# A helical minibinder against a single-stranded DNA-binding protein

The starting design is an 86-residue helical minibinder that lies across the strands and loops of a single-stranded DNA-binding protein from Microbacterium.

Target: MSDRITVIGNIATEPEQRRTGTGVPVTSFRLASTQRHRDQQSGEWVDGATNWYRISVFRTLGENAFASLRKGQRVLVDGRLRLREWEANGKKGTEVEIDADAIGPDLKWGTAVFHRKAAGEASASGQPADEPDWSVPGSTGSNAPEGGDGAWVAAGAAGEAGPTPF

Starting design: DYYLRIIREFFRENPRERRRLIRELRRRRRSGNFDDDDYYNMFYSLRANDRFEYFLRRQGLRILTRREEERLFSAFIRYMEDYERR

The two are predicted to dock like this:
Amino acid sequence: MSDRITVIGNIATEPEQRRTGTGVPVTSFRLASTQRHRDQQSGEWVDGATNWYRISVFRTLGENAFASLRKGQRVLVDGRLRLREWEANGKKGTEVEIDADAIGPDLKWGTAVFHRKAAGEASASGQPADEPDWSVPGSTGSNAPEGGDGAWVAAGAAGEAGPTPF
Amino acid sequence: DYYLRIIREFFRENPRERRRLIRELRRRRRSGNFDDDDYYNMFYSLRANDRFEYFLRRQGLRILTRREEERLFSAFIRYMEDYERR
């Protein structure tokens, strides 16, 4: 049984598409979720720590995410939490990974156009369709993935303050 | 080292970004809670930076393999450590 987690954050690296060793398509990117809290002294909301996540999106959901999402966009991700250790230069920490079961843009600051994908057009195209068709309810495209890219020791995170990464 | 040279060249070409990096390092050190995860955080803040991403693209590194990203992270740590030794 995997722990479940829901996070909201900004896509911090351009989504990258590849296949696992067993041929399963996967889209991956880094997500930055900056914690905000109310300063007791001033009463203002301020940015606190940034939590970094590695997001993996498999199969059809991954293909649709690759076609739909870009660096800088704010998204909601719901999925299964995994912790991995990283090690570099005698230093070590924990990387937080999420295998997404669902992902979508956060509409708090904008709008989105949904294009229903016709059956059989599952090939990976980076270009969105030019005509929306909302005649069939969307389906969840991914089951639990069996593989991930586990070859590299990924870095763990303490938060980065503020909206200005350097 | 190739990746260390990339890090050095980026900050040489972008002194404002270097000053931001050093200011952030000093802030985190003064907090008293600095640990290895701070290197990870600072690296991914750099990886998210549009100027750095553009620089990597110019170097032919727009899409990094996992191994290349690990090497770049190791080089970033060494760059930070070299600064602290001065």
């Amino acid at each position: 049984m995997s722990d479940r987690i829901t996070v909201i954050g900004n896509i911090a690296t351009e989504p990258e598409q590849r296949r696992t060793g067993t041929g399963v398509p996967v889209t991956s990117f880094r997500l930055a979720s900056t914690q905000r809290h109310r300063d007791q002294q001033s009463g203002e909301w301020v940015d606190g720590a940034t939590n970094w996540y590695r997001i993996s999106v498999f199969r059809t959901l991954g293909e649709n995410a690759f076609a739909s999402l870009r660096k800088g966009q704010r998204v909601l991700v719901d999925g299964r939490l995994r912790l991995r250790e990283w090690e570099a230069n005698g230093k070590k920490g924990t990387e937080v990974e999420i295998d997404a079961d669902a992902i979508g843009p956060d509409l708090k600051w904008g709008t989105a156009v949904f294009h229903r994908k016709a059956a059989g057009e599952a090939s990976a195209s980076g270009q969105p369709a030019d005509e929306p068709d909302w005649s069939v309810p969307g389906s969840t495209g991914s089951n639990a993935p069996e593989g991930g890219d586990g070859a590299w020791v990924a870095a763990g995170a303490a938060g980065e303050a503020g909206p200005t990464p350097f | 080292d190739y990746y260390l040279r990339i890090i050095r060249e980026f900050f040489r070409e972008n002194p404002r970004e270097r000053r931001r990096l050093i200011r952030e390092l000093r802030r985190r050190r003064r907090s008293g809670n600095f640990d290895d995860d701070d290197y990870y955080n600072m690296f991914y803040s750099l990886r998210a930076n549009d100027r750095f991403e553009y620089f990597l693209r110019r170097q032919g590194l727009r899409i990094l393999t996992r191994r290349e990203e690990e090497r770049l992270f190791s080089a970033f740590i060494r760059y930070m450590e070299d600064y602290e030794r001065r």

Binder helix 3 sets Y40 and Y44 among target R30, W52, W86 and E95. Helix 4 offers acidic side chains to target K71, while helix 5 runs past target A88, N89 and K91. Every structure and outcome here is computed, not measured in a laboratory.

## Helix 3 and its surroundings

What does R28D do in helix 2?

Prediction: It ranks worse than the starting design. Neither side chain keeps a contact with the target, and binder D37 even gains hydrogen bonds, so the contacts do not explain the drop.

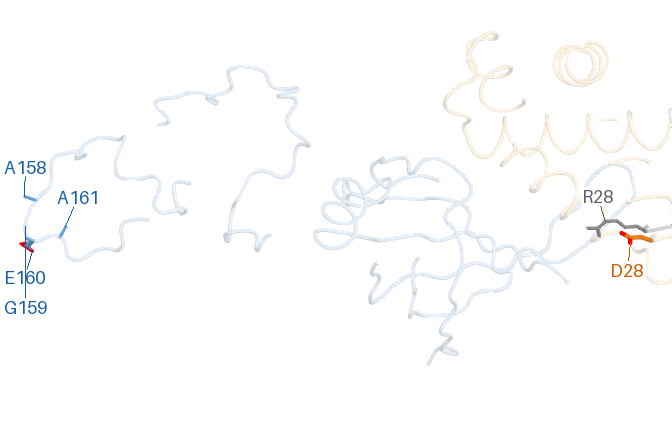
R28D with target A158 to A161, showing the old side chain in gray, the new in orange and target residues in blue. The close-ups each come from a single predicted structure, whose polar contacts are dashed; the text follows the consensus of the predictions, so the two can differ.

How does D36K/Y40M/Y44R/R66P fare?

Prediction: It ranks far worse, and the binder cannot be placed reliably. Both tyrosines that hydrogen-bonded to target R30 are gone, and new positive charges may repel target R30 and K91. No single edit can be blamed.

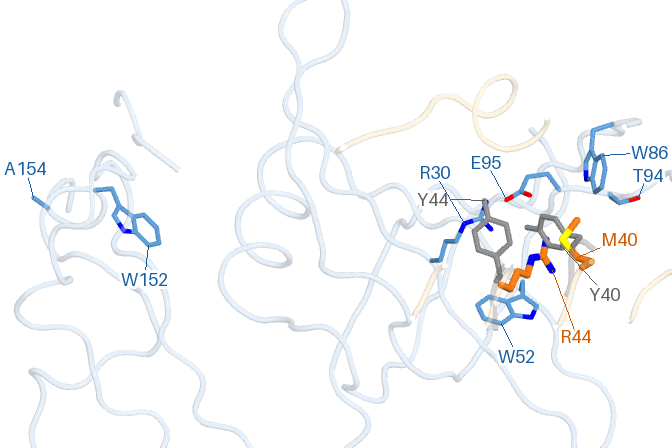
Y40M and Y44R with target R30, W52, W86 and E95.

What about R20F/D36Q/Y40M/M42L?

Prediction: Predicted affinity is far lower, and the binder shifts. Positions 20 and 42 make no lasting contact, and Q36 preserves the aspartate's contacts. M40 touches target W86 and E95 but cannot make the tyrosine hydroxyl's hydrogen bonds to R30 and E95, a plausible cause.

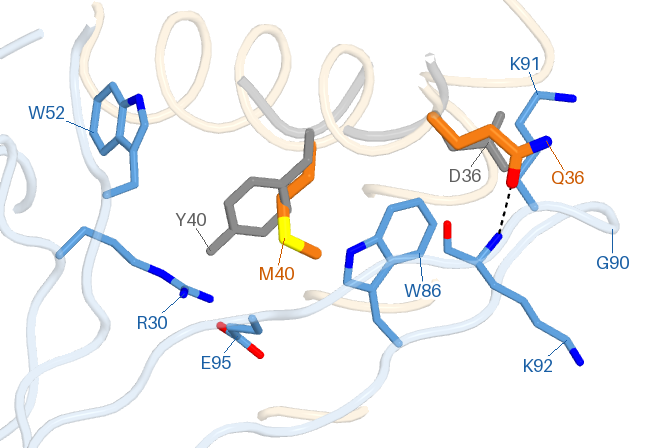
Y40M and D36Q with target R30, W86, K91 and E95.

What follows from D35V/A48L/E53Q/S74Y?

Prediction: The calculation strongly disfavors it and finds no dependable arrangement. Q53 lacks the charge that paired with target K71, while larger residues at 48 and 74 may crowd target A12 and N89.

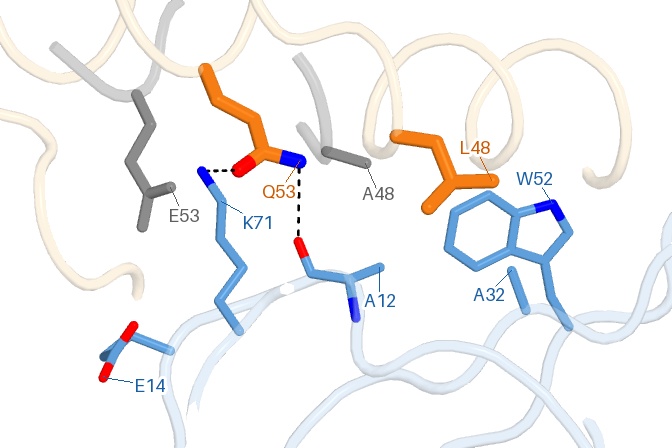
A48L and E53Q with target A12, E14, W52 and K71.

Does R20E, in helix 2, change the ranking?

Prediction: It ranks about the same. The binder moves, but neither charge at position 20 engages the target consistently. The starting design remains the current lead.

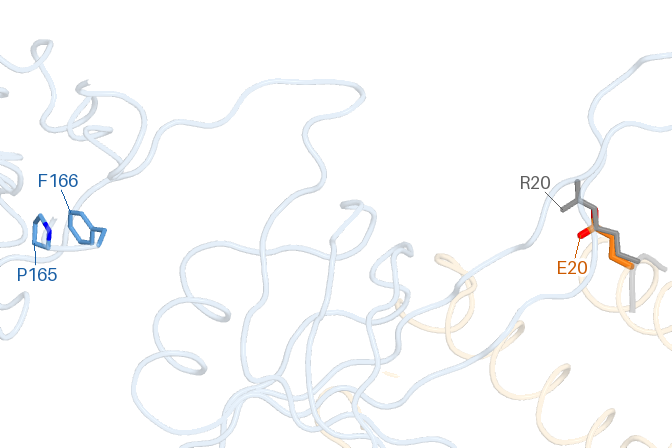
R20E with target P165 and F166.

Where does R28E/D36E/Y40I/I63V rank?

Prediction: Far worse, with its placement uncertain. Isoleucine cannot reproduce the hydrogen bonds from binder Y40 to target R30 and E95. This again suggests that the tyrosine matters, though the other edits may contribute.

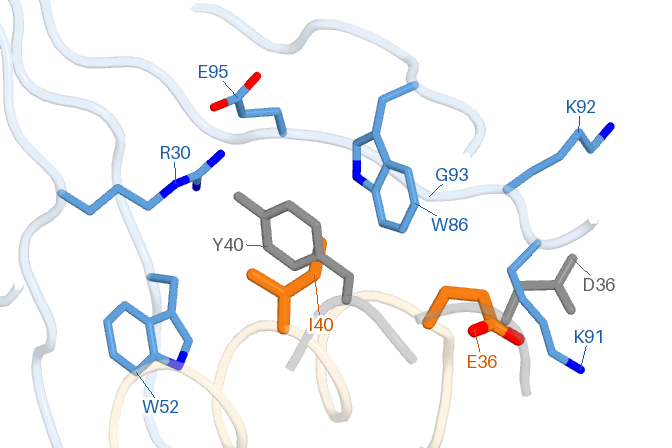
Y40I and D36E with target R30, W86, K91 and E95.

## Around target W86

What happens with D37Q, in helix 3?

Prediction: It is predicted to improve binding and becomes the current lead. Aspartate only grazed target W86, G93 and T94, whereas glutamine hydrogen-bonds to W86 and the T94 backbone. Its longer reach and its amide, which both donates and accepts hydrogen bonds, probably help. The binder also resettles, bringing A48 against target W52.

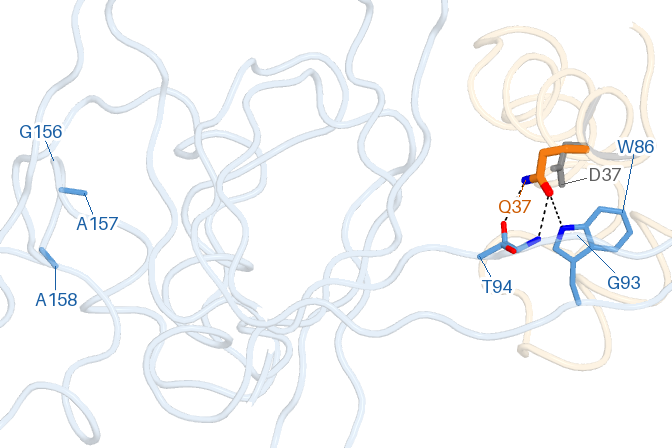
D37Q with target W86, G93 and T94.

How does L21V/Y44M/E70L/F73M compare with the current lead?

Prediction: It ranks better, and all four edits carry forward. M44 keeps contact with target R30 and W52 despite losing the tyrosine's hydrogen bond, and M73 still meets target W86 and A88. L70 brushes that same strand, while V21 stays out of the interface. The binder shifts, with R66 now hydrogen-bonding to the backbone of target E85. Flexible methionines may fit these surfaces more easily than rings, but their effect is not isolated.

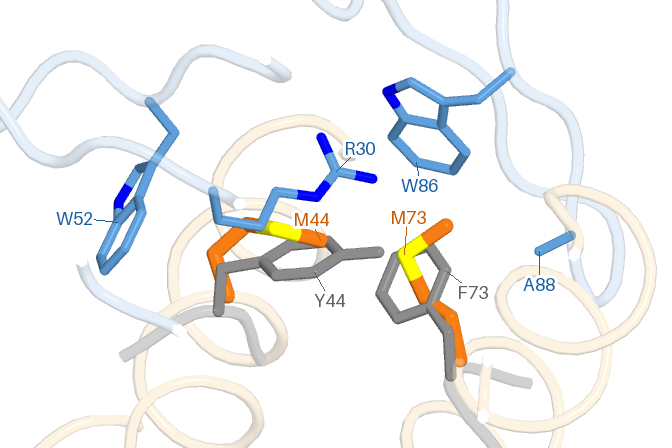
Y44M and F73M with target R30, W52, W86 and A88.

## From target K71 to K91

What does D50L/R66M/I77A/E81R do?

Prediction: It is predicted to impair binding severely, and no reliable complex emerges. The edits remove the charges that paired binder D50 with target K71 and binder R66 with target E95. Beside target K91, they also shrink I77 and turn an attracting charge into a potentially repelling one.

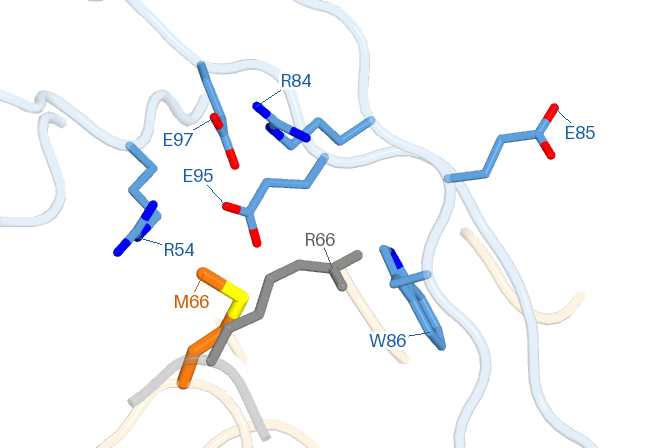
R66M with target R84, E85, E95 and E97.

And L46Y/A48V/E69H/M73V?

Prediction: This variant ranks worse. Position 48 loses its backbone hydrogen bond to target K71, H69 gives up the salt bridge to target R30, and the shorter V73 no longer reaches target W86. Any of these losses could matter. Position 46 stays out of regular contact.

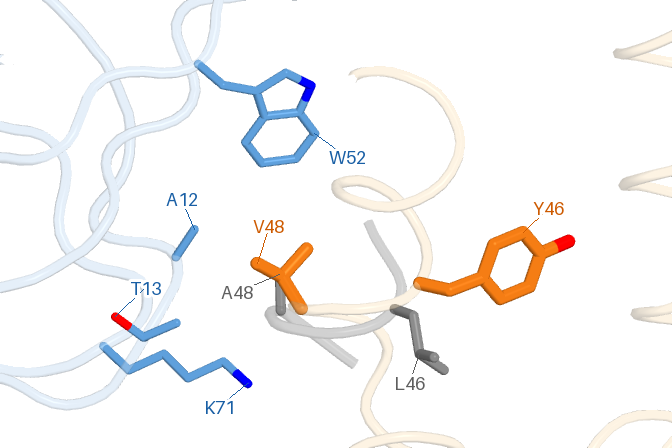
A48V and L46Y with target A12, T13, W52 and K71.

How does the calculation treat D35T/D36N/S45R/R78Q?

Prediction: It is favored and becomes the current lead. N36 retains the contacts with target K91 and K92 and adds W86, while the other edited residues touch the target little or not at all. Binder R62, R66 and E69 gain salt bridges to target E16, E97 and R54, respectively, although binder Q37 loses its bond to target T94. The benefit may therefore be partly indirect.

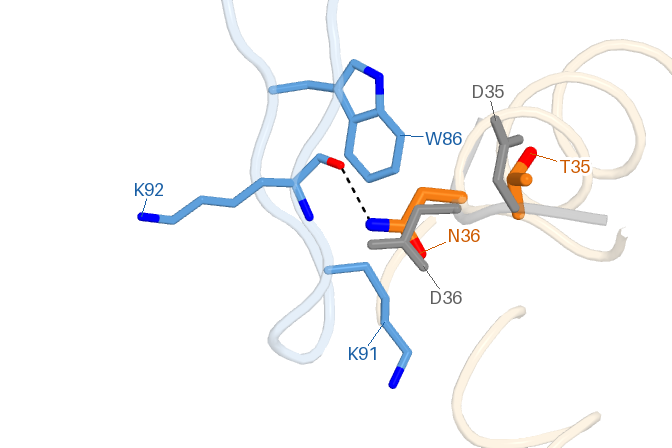
D36N and D35T with target W86, K91 and K92.

What is the effect of S74Q, in helix 5?

Prediction: The ranking is essentially unchanged, and the edit is not kept. Glutamine still touches target A88 but loses serine's hydrogen bond to the N89 backbone. Binder Q78 gains a bond to target N89 as binder E81 loses one, suggesting some compensation.

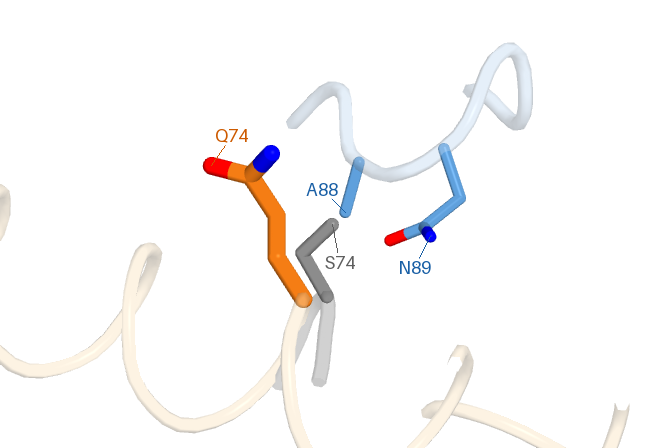
S74Q with target A88 and N89.

## The charged strands and their edges

How does L64D/R66N/E69Q/S74I perform?

Prediction: Predicted affinity is much lower. D64 puts a negative charge beside target E16, where leucine had rested. N66 and Q69 offer hydrogen bonds in place of salt bridges, and binder Y40 loses its bonds to target R30 and E95. I74 still touches target A88 and N89, without the backbone bond. Poorer charge matching is a likely contributor.

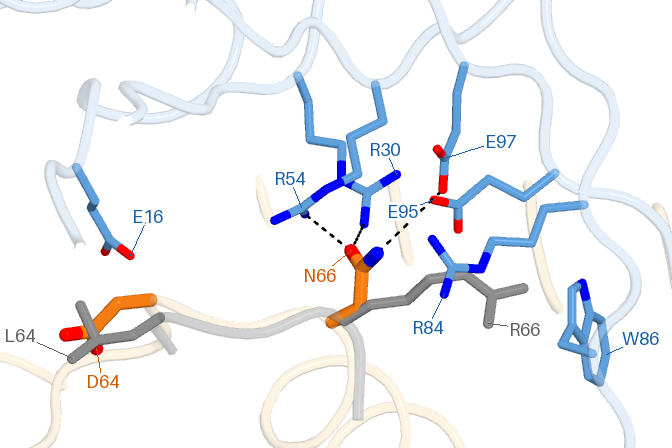
R66N and L64D with target E16, R30, R54 and E97.

What comes of Y40Q/M44D/N49Y/I77Q?

Prediction: It ranks far worse, and the binder repositions. Q40 hydrogen-bonds to target W86 and T94 instead of R30 and E95, and Q77 loses target A88 and N89. Position 49 remains peripheral. D44 gains a salt bridge to target R30, apparently too little to offset the losses.

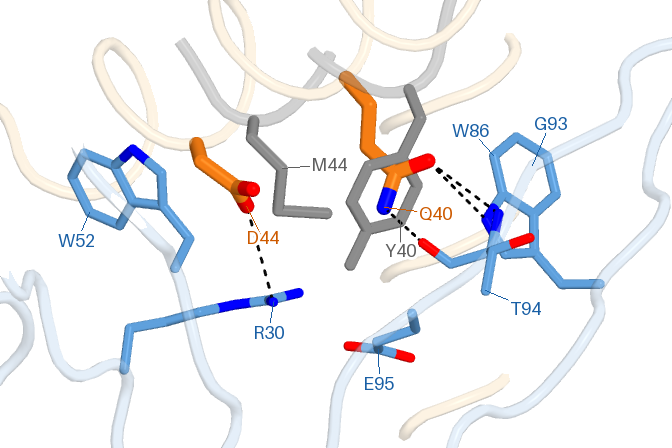
Y40Q and M44D with target R30, W52, W86 and T94.

Where does R45S/A48G/R66L/Q78E stand?

Prediction: It is strongly disfavored. Without a side chain, G48 loses contact with target A12 and W52. L66 forfeits the salt bridges to target E95 and E97 and the bond to the E85 backbone. These losses seem likelier causes than the edits at 45 and 78, which only skim the target.

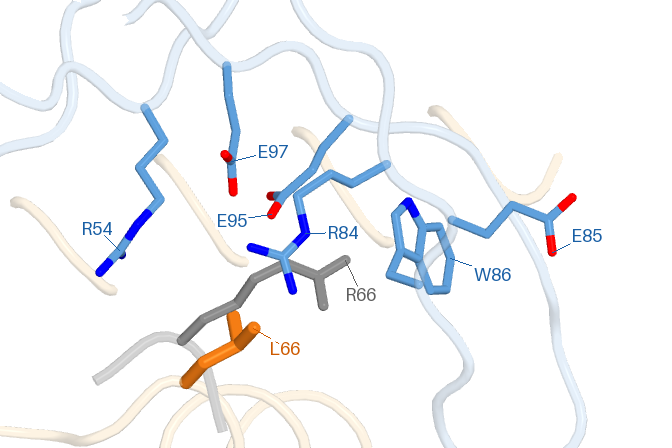
R66L with target R84, E85, E95 and E97.

What about M44V/R62K/T65G/M73L?

Prediction: It is predicted to impair binding. V44 and L73 keep the methionines' partners, and position 65 remains marginal. K62, though still positive, loses the salt bridge to target E16, and binder I77 loses contact with target A88. Either loss may contribute.

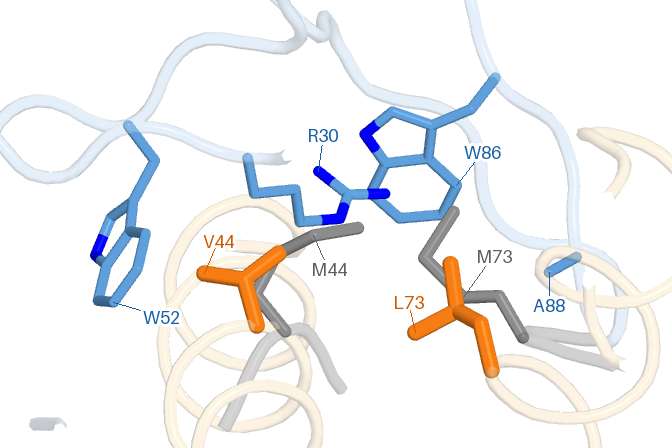
M44V and M73L with target R30, W52, W86 and A88.

What does Q78N do in helix 5?

Prediction: It ranks about level with the current lead and is not kept. Both amides scarcely reach target N89, so their length probably matters little.

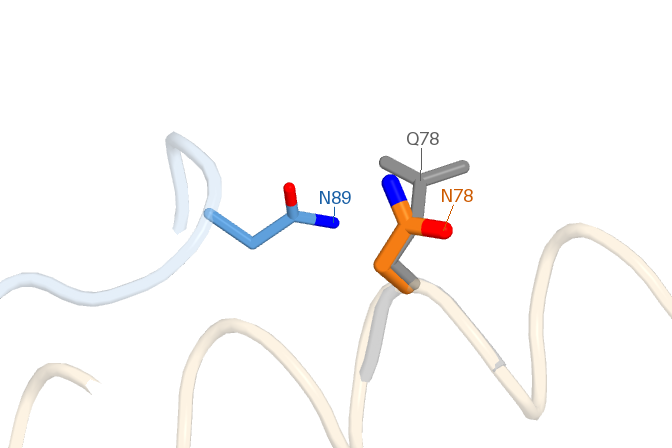
Q78N with target N89.

## The whole interface

The best design carries L21V/D35T/D36N/D37Q/Y44M/S45R/E70L/F73M/R78Q. It ranks far better than the start, and its interface is predicted with confidence.

Final design: DYYLRIIREFFRENPRERRRVIRELRRRRRSGNFTNQDYYNMFMRLRANDRFEYFLRRQGLRILTRREELRLMSAFIQYMEDYERR

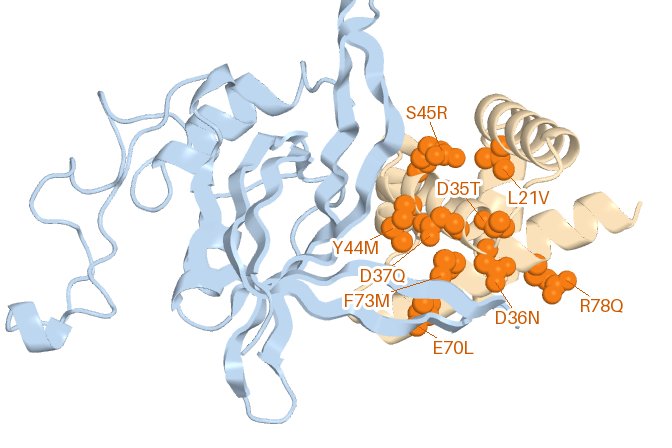
The final complex, with the target pale blue, the binder pale orange and side chains that differ from the start as orange spheres.

On binder helix 3, the predictions favor tyrosine at 40, lying against target W86 and hydrogen-bonding to R30 and E95. Every variant replacing it ranks far worse, though always with other edits present. Glutamine at 37 is the only gain traced to a single edit. Asparagine at 36, methionine at 44 and a small alanine at 48 complete this face in the best design.

On helix 5, the favored design sets M73 against target W86 and A88, and I77 against target A88, N89 and K91. Complementary charges surround these contacts: binder D50 and E53 meet target K71, binder R62 meets E16, binder R66 meets E95 and E97, binder E69 meets R30 and R54, and binder E81 meets K91.

The predictions disfavor variants that strip these charge pairs, put an acid beside target E16, or swap binder A48 for glycine or a larger side chain. Those cautions come from combined edits, so they describe the overall pattern more firmly than any one position.